One lysine stands out at this site on a bacterial FecR protein domain-containing protein: it sits next to a phenylalanine and offers a positive charge amid a largely hydrophobic surface. The binder is a minibinder of 94 residues. All structures and effects on binding described here are a prediction model's estimates, presumably reasonable but not measured.

Target sequence: MLKKIAIFILAPLTIQANVLFGEEFIGGLRNAKGTCSIERNGVDIPAQNGFKILQNDILKTGPNGSIGVIFKDNTRISMGPDSRIVMSRYVFEPDQNRFSFLAKIVKGSLSYISGSLGKLSPESVAVETPTATVGIRGTRFLLKIDNP

Starting binder: SNSYLLIGVMAELDVEDTEENLKKLKEAAIKLQKAIQPFAEKKEYTEEDRKKIIEKTKKFFEELKKLDPKNLTVDLILPDGEVVEWSYSKGDNQ

Predicted starting complex, target first:
């Protein structure tokens, strides 16, 4: 039985923290600017363009930061400054008719542009906020979490 | 201050899900991490460093290829953002 395995190696992190195994990369970083990081398995990884992400990664931007992500199905998200987003679920298996996209925005801003996943299964796309889960309508969505 | 140079290696492959294959993958990944760590600790990034990092990453790709994967991709992200990629699919005409 074949299994898809993802390996991520980063220098200069420690050996135990530097070699991360996952089932599959779900997307890659683009246009990272300013202070940006990925939290993976409790470890902060500096963000750099071309780095790939796994399910359950927490994407973080500082006051001058922004991050773009292009997923395997060409779904695109962007994060503005002071943002924290968890990639809670990503499933793109069109041969098995299995689709899921769930991002949890903890704070800051999120922009979404649909890819094949959203076109094939729009009901499978959602964004979770601190107060609600919002389904995505249409091909583009913009969300900002306001502080009380 | 510029304490470290970032070097990223990302691999994705389809292999038989056995304990032996997982052990070999972990060993190969740790070996590469140890081999490239000294370059990340240097103050400057030179063309000679680039060539050595690429050579060591190519050896890692060849090690993974020995596991007889259906598909294999290795991406190297160099300190200046350059991307070098190796790929293999079983049945490729080489």
């Amino acid at each position: 039985m074949l299994k898809k395995i993802a390996i991520f190696i980063l220098a200069p992190l420690t050996i135990q923290a530097n070699v991360l195994f996952g089932e599959e990369f779900i997307g890659g970083l683009r246009n990272a600017k300013g202070t940006c990081s990925i939290e993976r398995n409790g470890v902060d990884i500096p963000a750099q363009n071309g780095f790939k992400i796994l399910q359950n990664d927490i994407l973080k931007t500082g006051p001058n930061g922004s991050i773009g992500v292009i997923f395997k199905d060409n779904t695109r998200i962007s994060m503005g400054p002071d943002s924290r987003i968890v990639m809670s679920r990503y499933v793109f298996e069109p041969d098995q008719n299995r689709f899921s996209f769930l991002a949890k925005i903890v704070k800051g801003s999120l922009s979404y542009i649909s890819g094949s996943l959203g076109k094939l299964s729009p009901e499978s796309v959602a964004v979770e906020t601190p107060t609600a889960t919002v389904g995505i309508r249409g091909t583009r969505f913009l969300l900002k979490i306001d502080n009380p | 201050s510029n304490s470290y140079l970032l070097i990223g290696v990302m691999a994705e492959l389809d292999v038989e899900d056995t304990e032996e294959n997982l052990k070999k993958l972990k060993e190969a990944a740790i070996k590469l991490q140890k081999a490239i760590q000294p370059f990340a600790e240097k103050k400057e990034y030179t063309e000679e460093d680039r060539k050595k990092i690429i050579e060591k990453t190519k050896k890692f790709f060849e090690e993974l290829k020995k596991l007889d994967p259906k598909n294999l991709t290795v991406d190297l992200i160099l300190p200046d953002g350059e991307v070098v990629e190796w790929s293999y699919s079983k049945g490729d005409n080489q």

The binder's first strand pairs antiparallel with the target's N-terminal strand, with backbone hydrogen bonds stretching from target M1 to A11. Side chains along a strand point in alternating directions, so the pairing has two faces. On one, the binder's first helix covers target I5, I7 and I9. On the other, the binder's strands meet target F25, F51 and that lysine, K52, which forms a salt bridge with binder D75.

Each variant is compared with the parent sequence, meaning the best design up to that point. Swaps always refer to binder residues.

## Variant 1: L25->I

Once L25->I is in the sequence, predicted affinity is much higher. In the first helix, binder L25 rests against target I5 and I7. Isoleucine keeps both partners and also reaches target V19. It is the same size as leucine but branches closer to the backbone, so the gain plausibly comes from a shape better suited to this hydrophobic patch.

Elsewhere, binder Y4 and L6 pick up target L13, while binder Q33 and Q37 lose hydrogen bonds to the target backbone. This variant becomes the parent sequence.

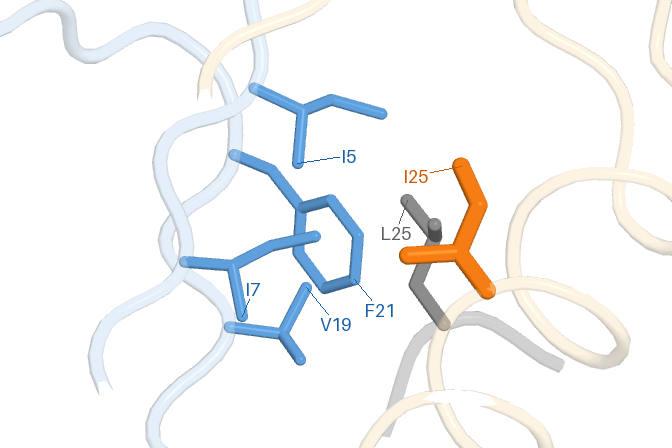
L25->I near target I5, I7, V19 and F21, with the old side chain in gray, the new one in orange and target residues in blue. In every panel, a dashed line is a polar contact in that particular model; the text goes by what most predictions agree on, which may be fewer bonds.

## Variant 2: M10->Q/D14->V

Predicted binding to the target under M10->Q/D14->V is improved. Both positions lie in the first strand, facing away from the helix. Binder M10 touches target F8, F25, F51 and K52. Glutamine gives up F8, keeps the rest, and uses its amide to hydrogen-bond to the backbone of target G50 and K52.

At position 14, a salt bridge to target K4 gives way to valine packing against target L2 and K4, and valine also suits a strand better than aspartate does. Either swap could account for the gain, and both are carried forward.

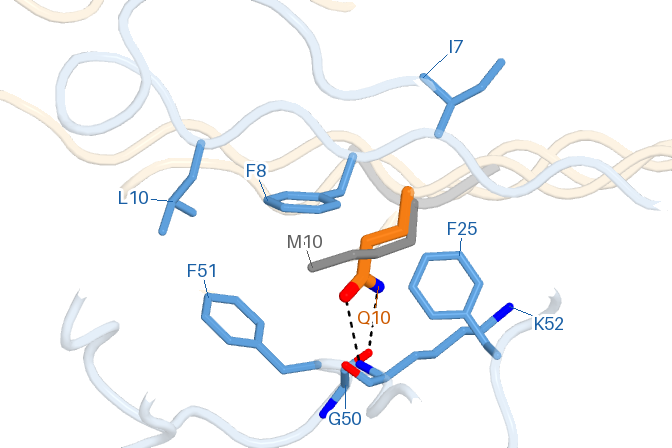
M10->Q among target F8, F25, G50, F51 and K52.

## Variant 3: G8->N

Applied to the parent sequence, G8->N is predicted to favor binding. Having no side chain, this first-strand glycine only grazes target I9 and L10, whereas asparagine lies against L10. Binder I77 also shifts from target F51 toward Q48 and G50. Filling an empty space may help, as may replacing a flexible glycine within a paired strand. The swap joins the parent sequence.

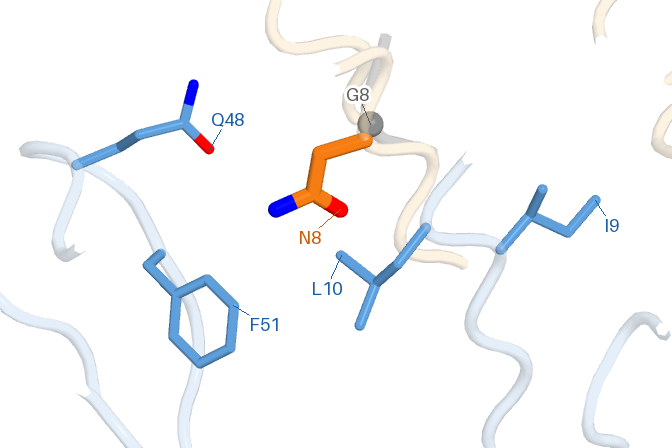
G8->N beside target I9, L10, Q48 and F51.

## Variant 4: V9->L

The V9->L change is roughly neutral for predicted binding. Binder V9 pairs with target I9 through the backbone, and leucine preserves that bond while adding side-chain contact with the same residue. There seems to be room for a slightly larger hydrophobic group, though the added contact brings no clear benefit. The parent sequence keeps V9.

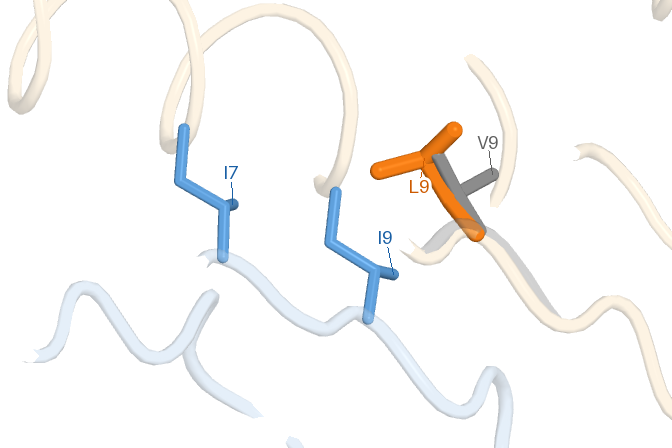
V9->L next to target I7 and I9.

## Variant 5: E16->L/F60->Y

With E16->L/F60->Y in place, affinity is expected to be much lower. Binder E16, at the end of the first strand, hardly meets target M1 and L2, while leucine settles against L2. In the second helix, binder F60 contacts target I7, and tyrosine contacts I9 instead. Binder L22 also loses target F21.

Placing a tyrosine hydroxyl among isoleucines could be costly if it finds no hydrogen-bond partner, but the effects of the two swaps cannot be separated here. Neither is kept.

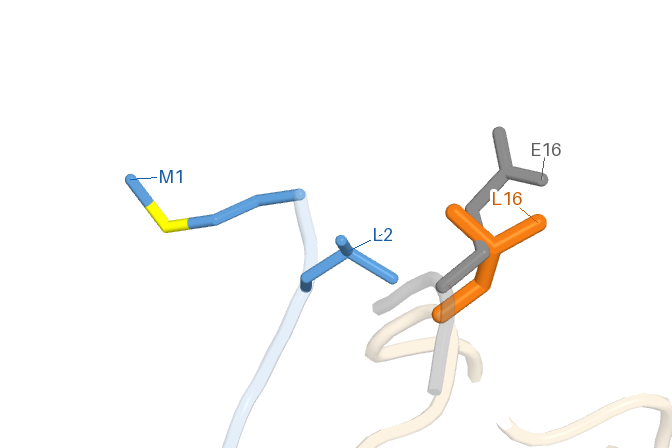
E16->L beside target M1 and L2.

## Variant 6: V15->S

Modelled binding under V15->S is severely impaired. Binder V15 makes a backbone hydrogen bond with target K3 near one end of the paired strands. With serine, the binder has no reliable placement on the target, so there are no new contacts to interpret. Serine could in principle make the same backbone bond, which suggests that the pairing depends on a hydrophobic side chain here. The parent sequence stands.

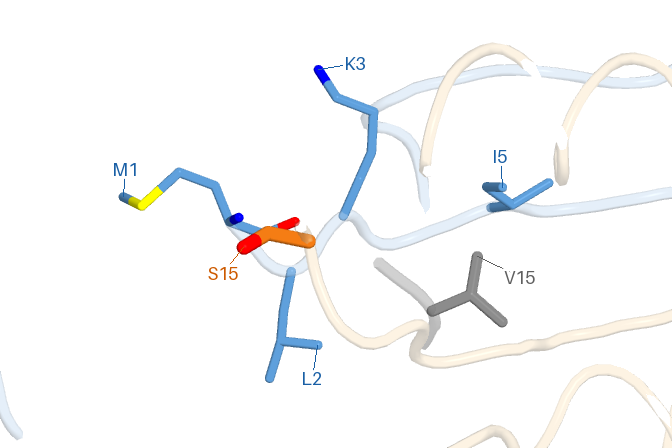
V15->S, with the variant superimposed on the parent's pose, near target M1, L2, K3 and I5.

## Variant 7: V15->L

Applied to the parent sequence, V15->L is about binding-neutral in the prediction. Leucine retains the backbone bond to target K3 and reaches target I5, while binder I25 loses its contact with I5. One contact may simply be replacing another. Together with the serine result, this suggests that hydrophobic character matters more than exact shape at position 15. Valine stays.

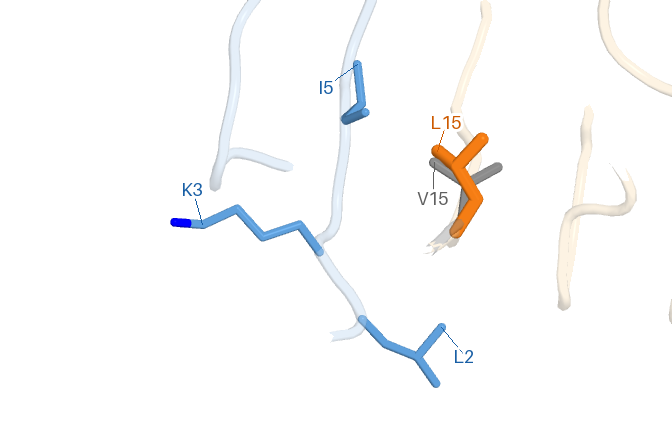
V15->L alongside target L2, K3 and I5.

## Variant 8: L13->N/D17->N

The L13->N/D17->N change is predicted to hurt binding badly. In the parent, binder L13 both pairs with the backbone of target I5 and packs against that residue. Binder D17, in the loop after the strand, pairs with target M1 and leans on K3.

The variant cannot be placed with any certainty. A polar amide is a likely misfit beside target I5, but removing a negative charge near target K3 could also contribute. Both swaps are dropped.

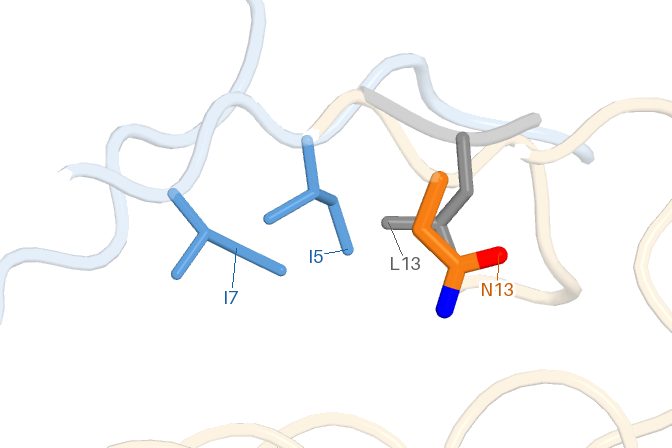
L13->N near target I5 and I7.

## Variant 9: L13->W

Once L13->W is in the sequence, computed affinity is far lower. Tryptophan keeps leucine's backbone bond and packing with target I5 and extends to I7, so the local contacts do not explain the loss. Farther away, binder Y4 and L6 leave target L13, and binder L6 moves onto target L10, P46 and Q48. Perhaps the bulky indole fits only by disturbing the wider interface. Leucine is retained.

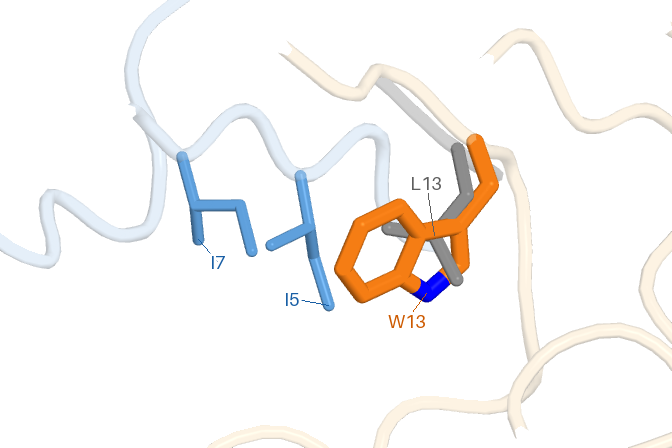
L13->W near target I5 and I7.

## Variant 10: V9->A

Binding under V9->A is predicted to be strongly impaired. The backbone bond from binder position 9 to target I9 disappears, and alanine makes only glancing contact with target I7. Binder Q33 also loses target T14 and I15, bonding to the backbone of target L10 instead. Since leucine is tolerated here, alanine is probably too small to support the packing that holds the strands together. The swap is not kept.

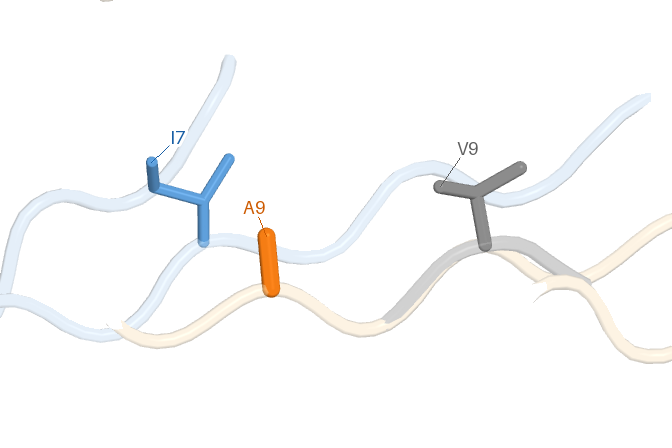
V9->A near target I7, with the old binder superimposed on the new pose.

## Variant 11: Q10->M/K26->I

Applied to the parent sequence, Q10->M/K26->I strongly disfavors predicted binding. The restored methionine still touches target F25, F51 and K52, but lacks glutamine's hydrogen bonds to the backbone of G50 and K52. In the first helix, binder I26 keeps the lysine's contact with target V19 and adds F21, while neighboring binder I25 loses V19.

The result agrees with variant 2 in suggesting that glutamine's hydrogen bonds are valuable, although position 10 changes alongside another position both times. The parent sequence is unchanged.

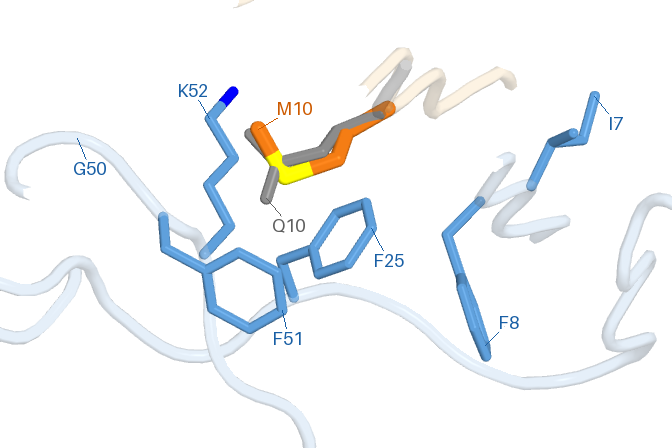
Q10->M among target F8, F25, G50, F51 and K52.

## Variant 12: E16->D

The E16->D change is essentially neutral for modelled binding. Where glutamate only brushes the target's N-terminus, the shorter aspartate hydrogen-bonds to the backbone of target M1. Binder K26 meanwhile loses target V19. The charge is conserved, and a bond at a chain end, where water probably competes, may be worth little. E16 remains.

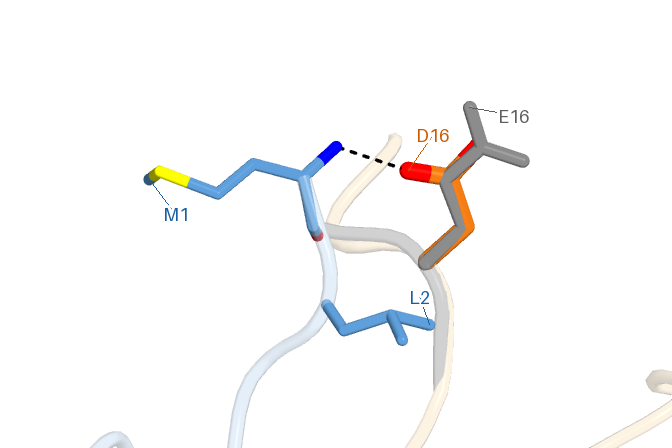
E16->D beside target M1 and L2.

## Variant 13: V9->R/A11->S

With V9->R/A11->S in the sequence, predicted affinity is much lower. Binder V9 and A11 form the middle of the strand pairing, bonding to the backbones of target I9 and I7, and A11 also nestles against I7. The variant yields no trustworthy bound arrangement. A long charged side chain and a hydroxyl are both plausibly unwelcome on this nonpolar face, though their shares of the loss are unknown. Neither is carried forward.

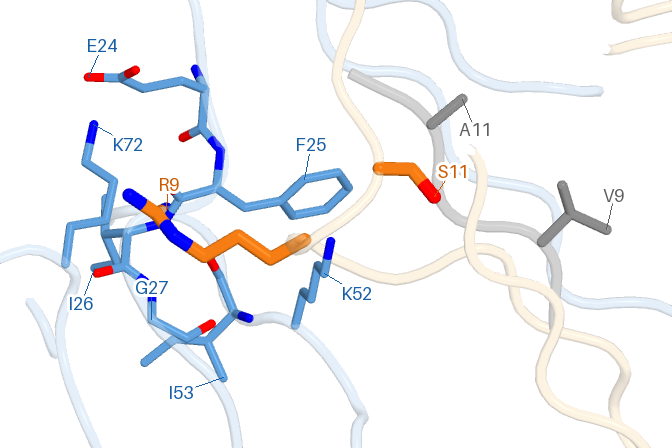
V9->R/A11->S, with the variant superimposed on the parent's pose, shown with target E24, F25, I26, G27, K52, I53 and K72.

## Variant 14: I7->A

Computed binding under I7->A is greatly impaired. Binder I7, at the start of the first strand, makes a backbone bond with target A11, and alanine makes it too, so direct contacts leave the drop unexplained. Elsewhere, binder I25 loses target I5 and binder N8 gains target F51. Isoleucine may be stabilizing the strand or the binder's own core, and it stays in the parent sequence.

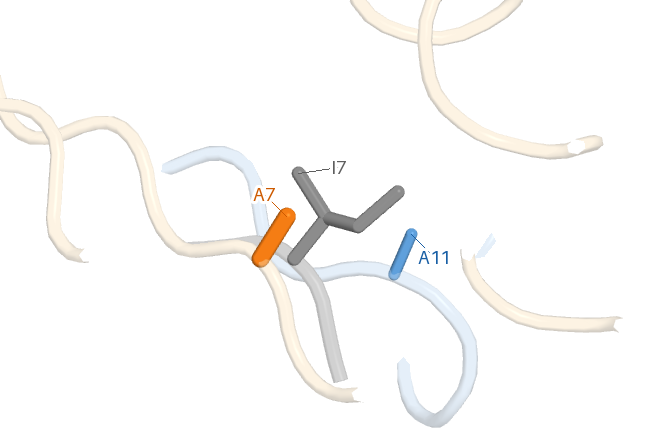
I7->A next to target A11.

## Variant 15: A29->D

Applied to the parent sequence, A29->D is expected to disfavor binding heavily. Binder A29, in the first helix, sits just within reach of target I7, I9, A17 and V19. Aspartate presses against I9 and V19, while binder I25 loses target I5. The closer contact puts a carboxylate among nonpolar side chains, and the cost of stripping away its water is a likely explanation. Alanine is retained.

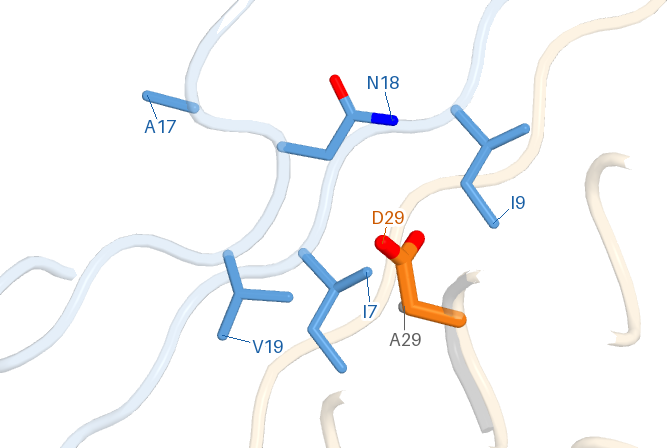
A29->D among target I7, I9, A17, N18 and V19.

## Variant 16: L13->F/L22->E

The L13->F/L22->E change leaves predicted binding about the same. Phenylalanine preserves leucine's backbone bond and packing with target I5 and adds I7, which binder I25 gives up. In the first helix, binder E22 lies against target F21 as leucine did.

Unless the swaps offset each other, position 13 accepts an aromatic ring, which points to size or shape as tryptophan's problem. Neither swap is adopted.

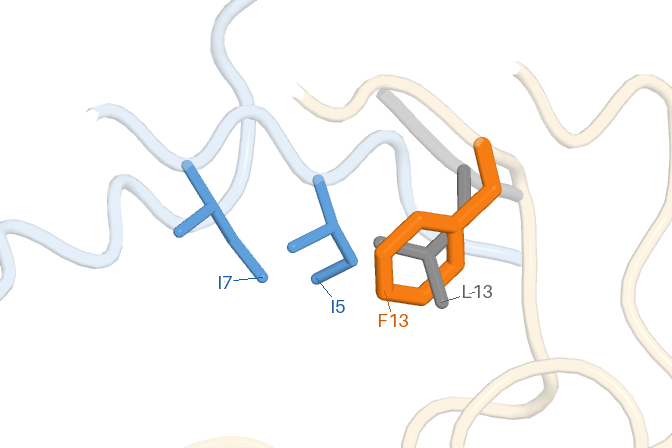
L13->F near target I5 and I7.

## The resulting design

The best design is variant 3, which carries G8->N/M10->Q/D14->V/L25->I and is predicted to bind far better than the starting binder.

Final binder: SNSYLLINVQAELVVEDTEENLKKIKEAAIKLQKAIQPFAEKKEYTEEDRKKIIEKTKKFFEELKKLDPKNLTVDLILPDGEVVEWSYSKGDNQ

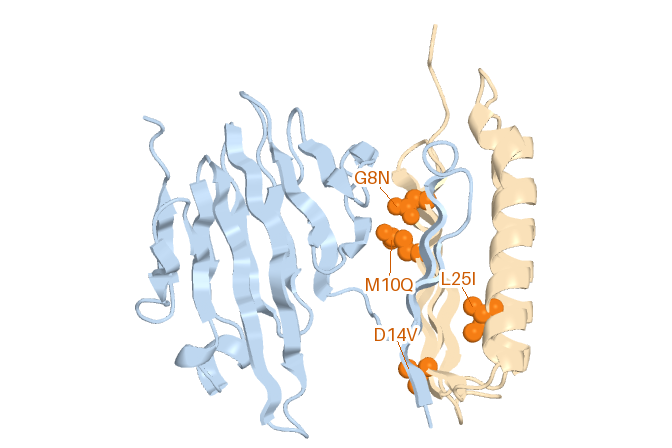
The whole final complex, with the target in pale blue, the binder in pale orange and side chains that differ from the start as orange spheres.

## What this target wants

The predictions favor a binder strand that pairs along the target's N-terminal stretch through the backbones of binder positions 7, 9, 11, 13, 15 and 17. Hydrophobic side chains appear to support that pairing: isoleucine at 7, valine or leucine at 9 and 15, and leucine or perhaps phenylalanine at 13, with alanine retained at 11. Over target I5, I7, I9 and V19, they favor a nonpolar helix face, with isoleucine at binder position 25 and alanine at 29.

On the opposite face, the favored binder has asparagine at 8 against target L10. It also has glutamine at 10, bonding to the backbone of target G50 and K52, and valine at 14, although the evidence for those two comes from combined swaps. The salt bridge from binder D75 to target K52 persists, but its contribution is untested.

The predictions argue against alanine at binder positions 7 and 9, serine at 15, tryptophan at 13 and aspartate at 29. More tentatively, they discourage other polar or charged groups facing the target's row of isoleucines. An added contact alone is a poor guide to predicted binding, since the side chain also needs a size and polarity that suit its surroundings.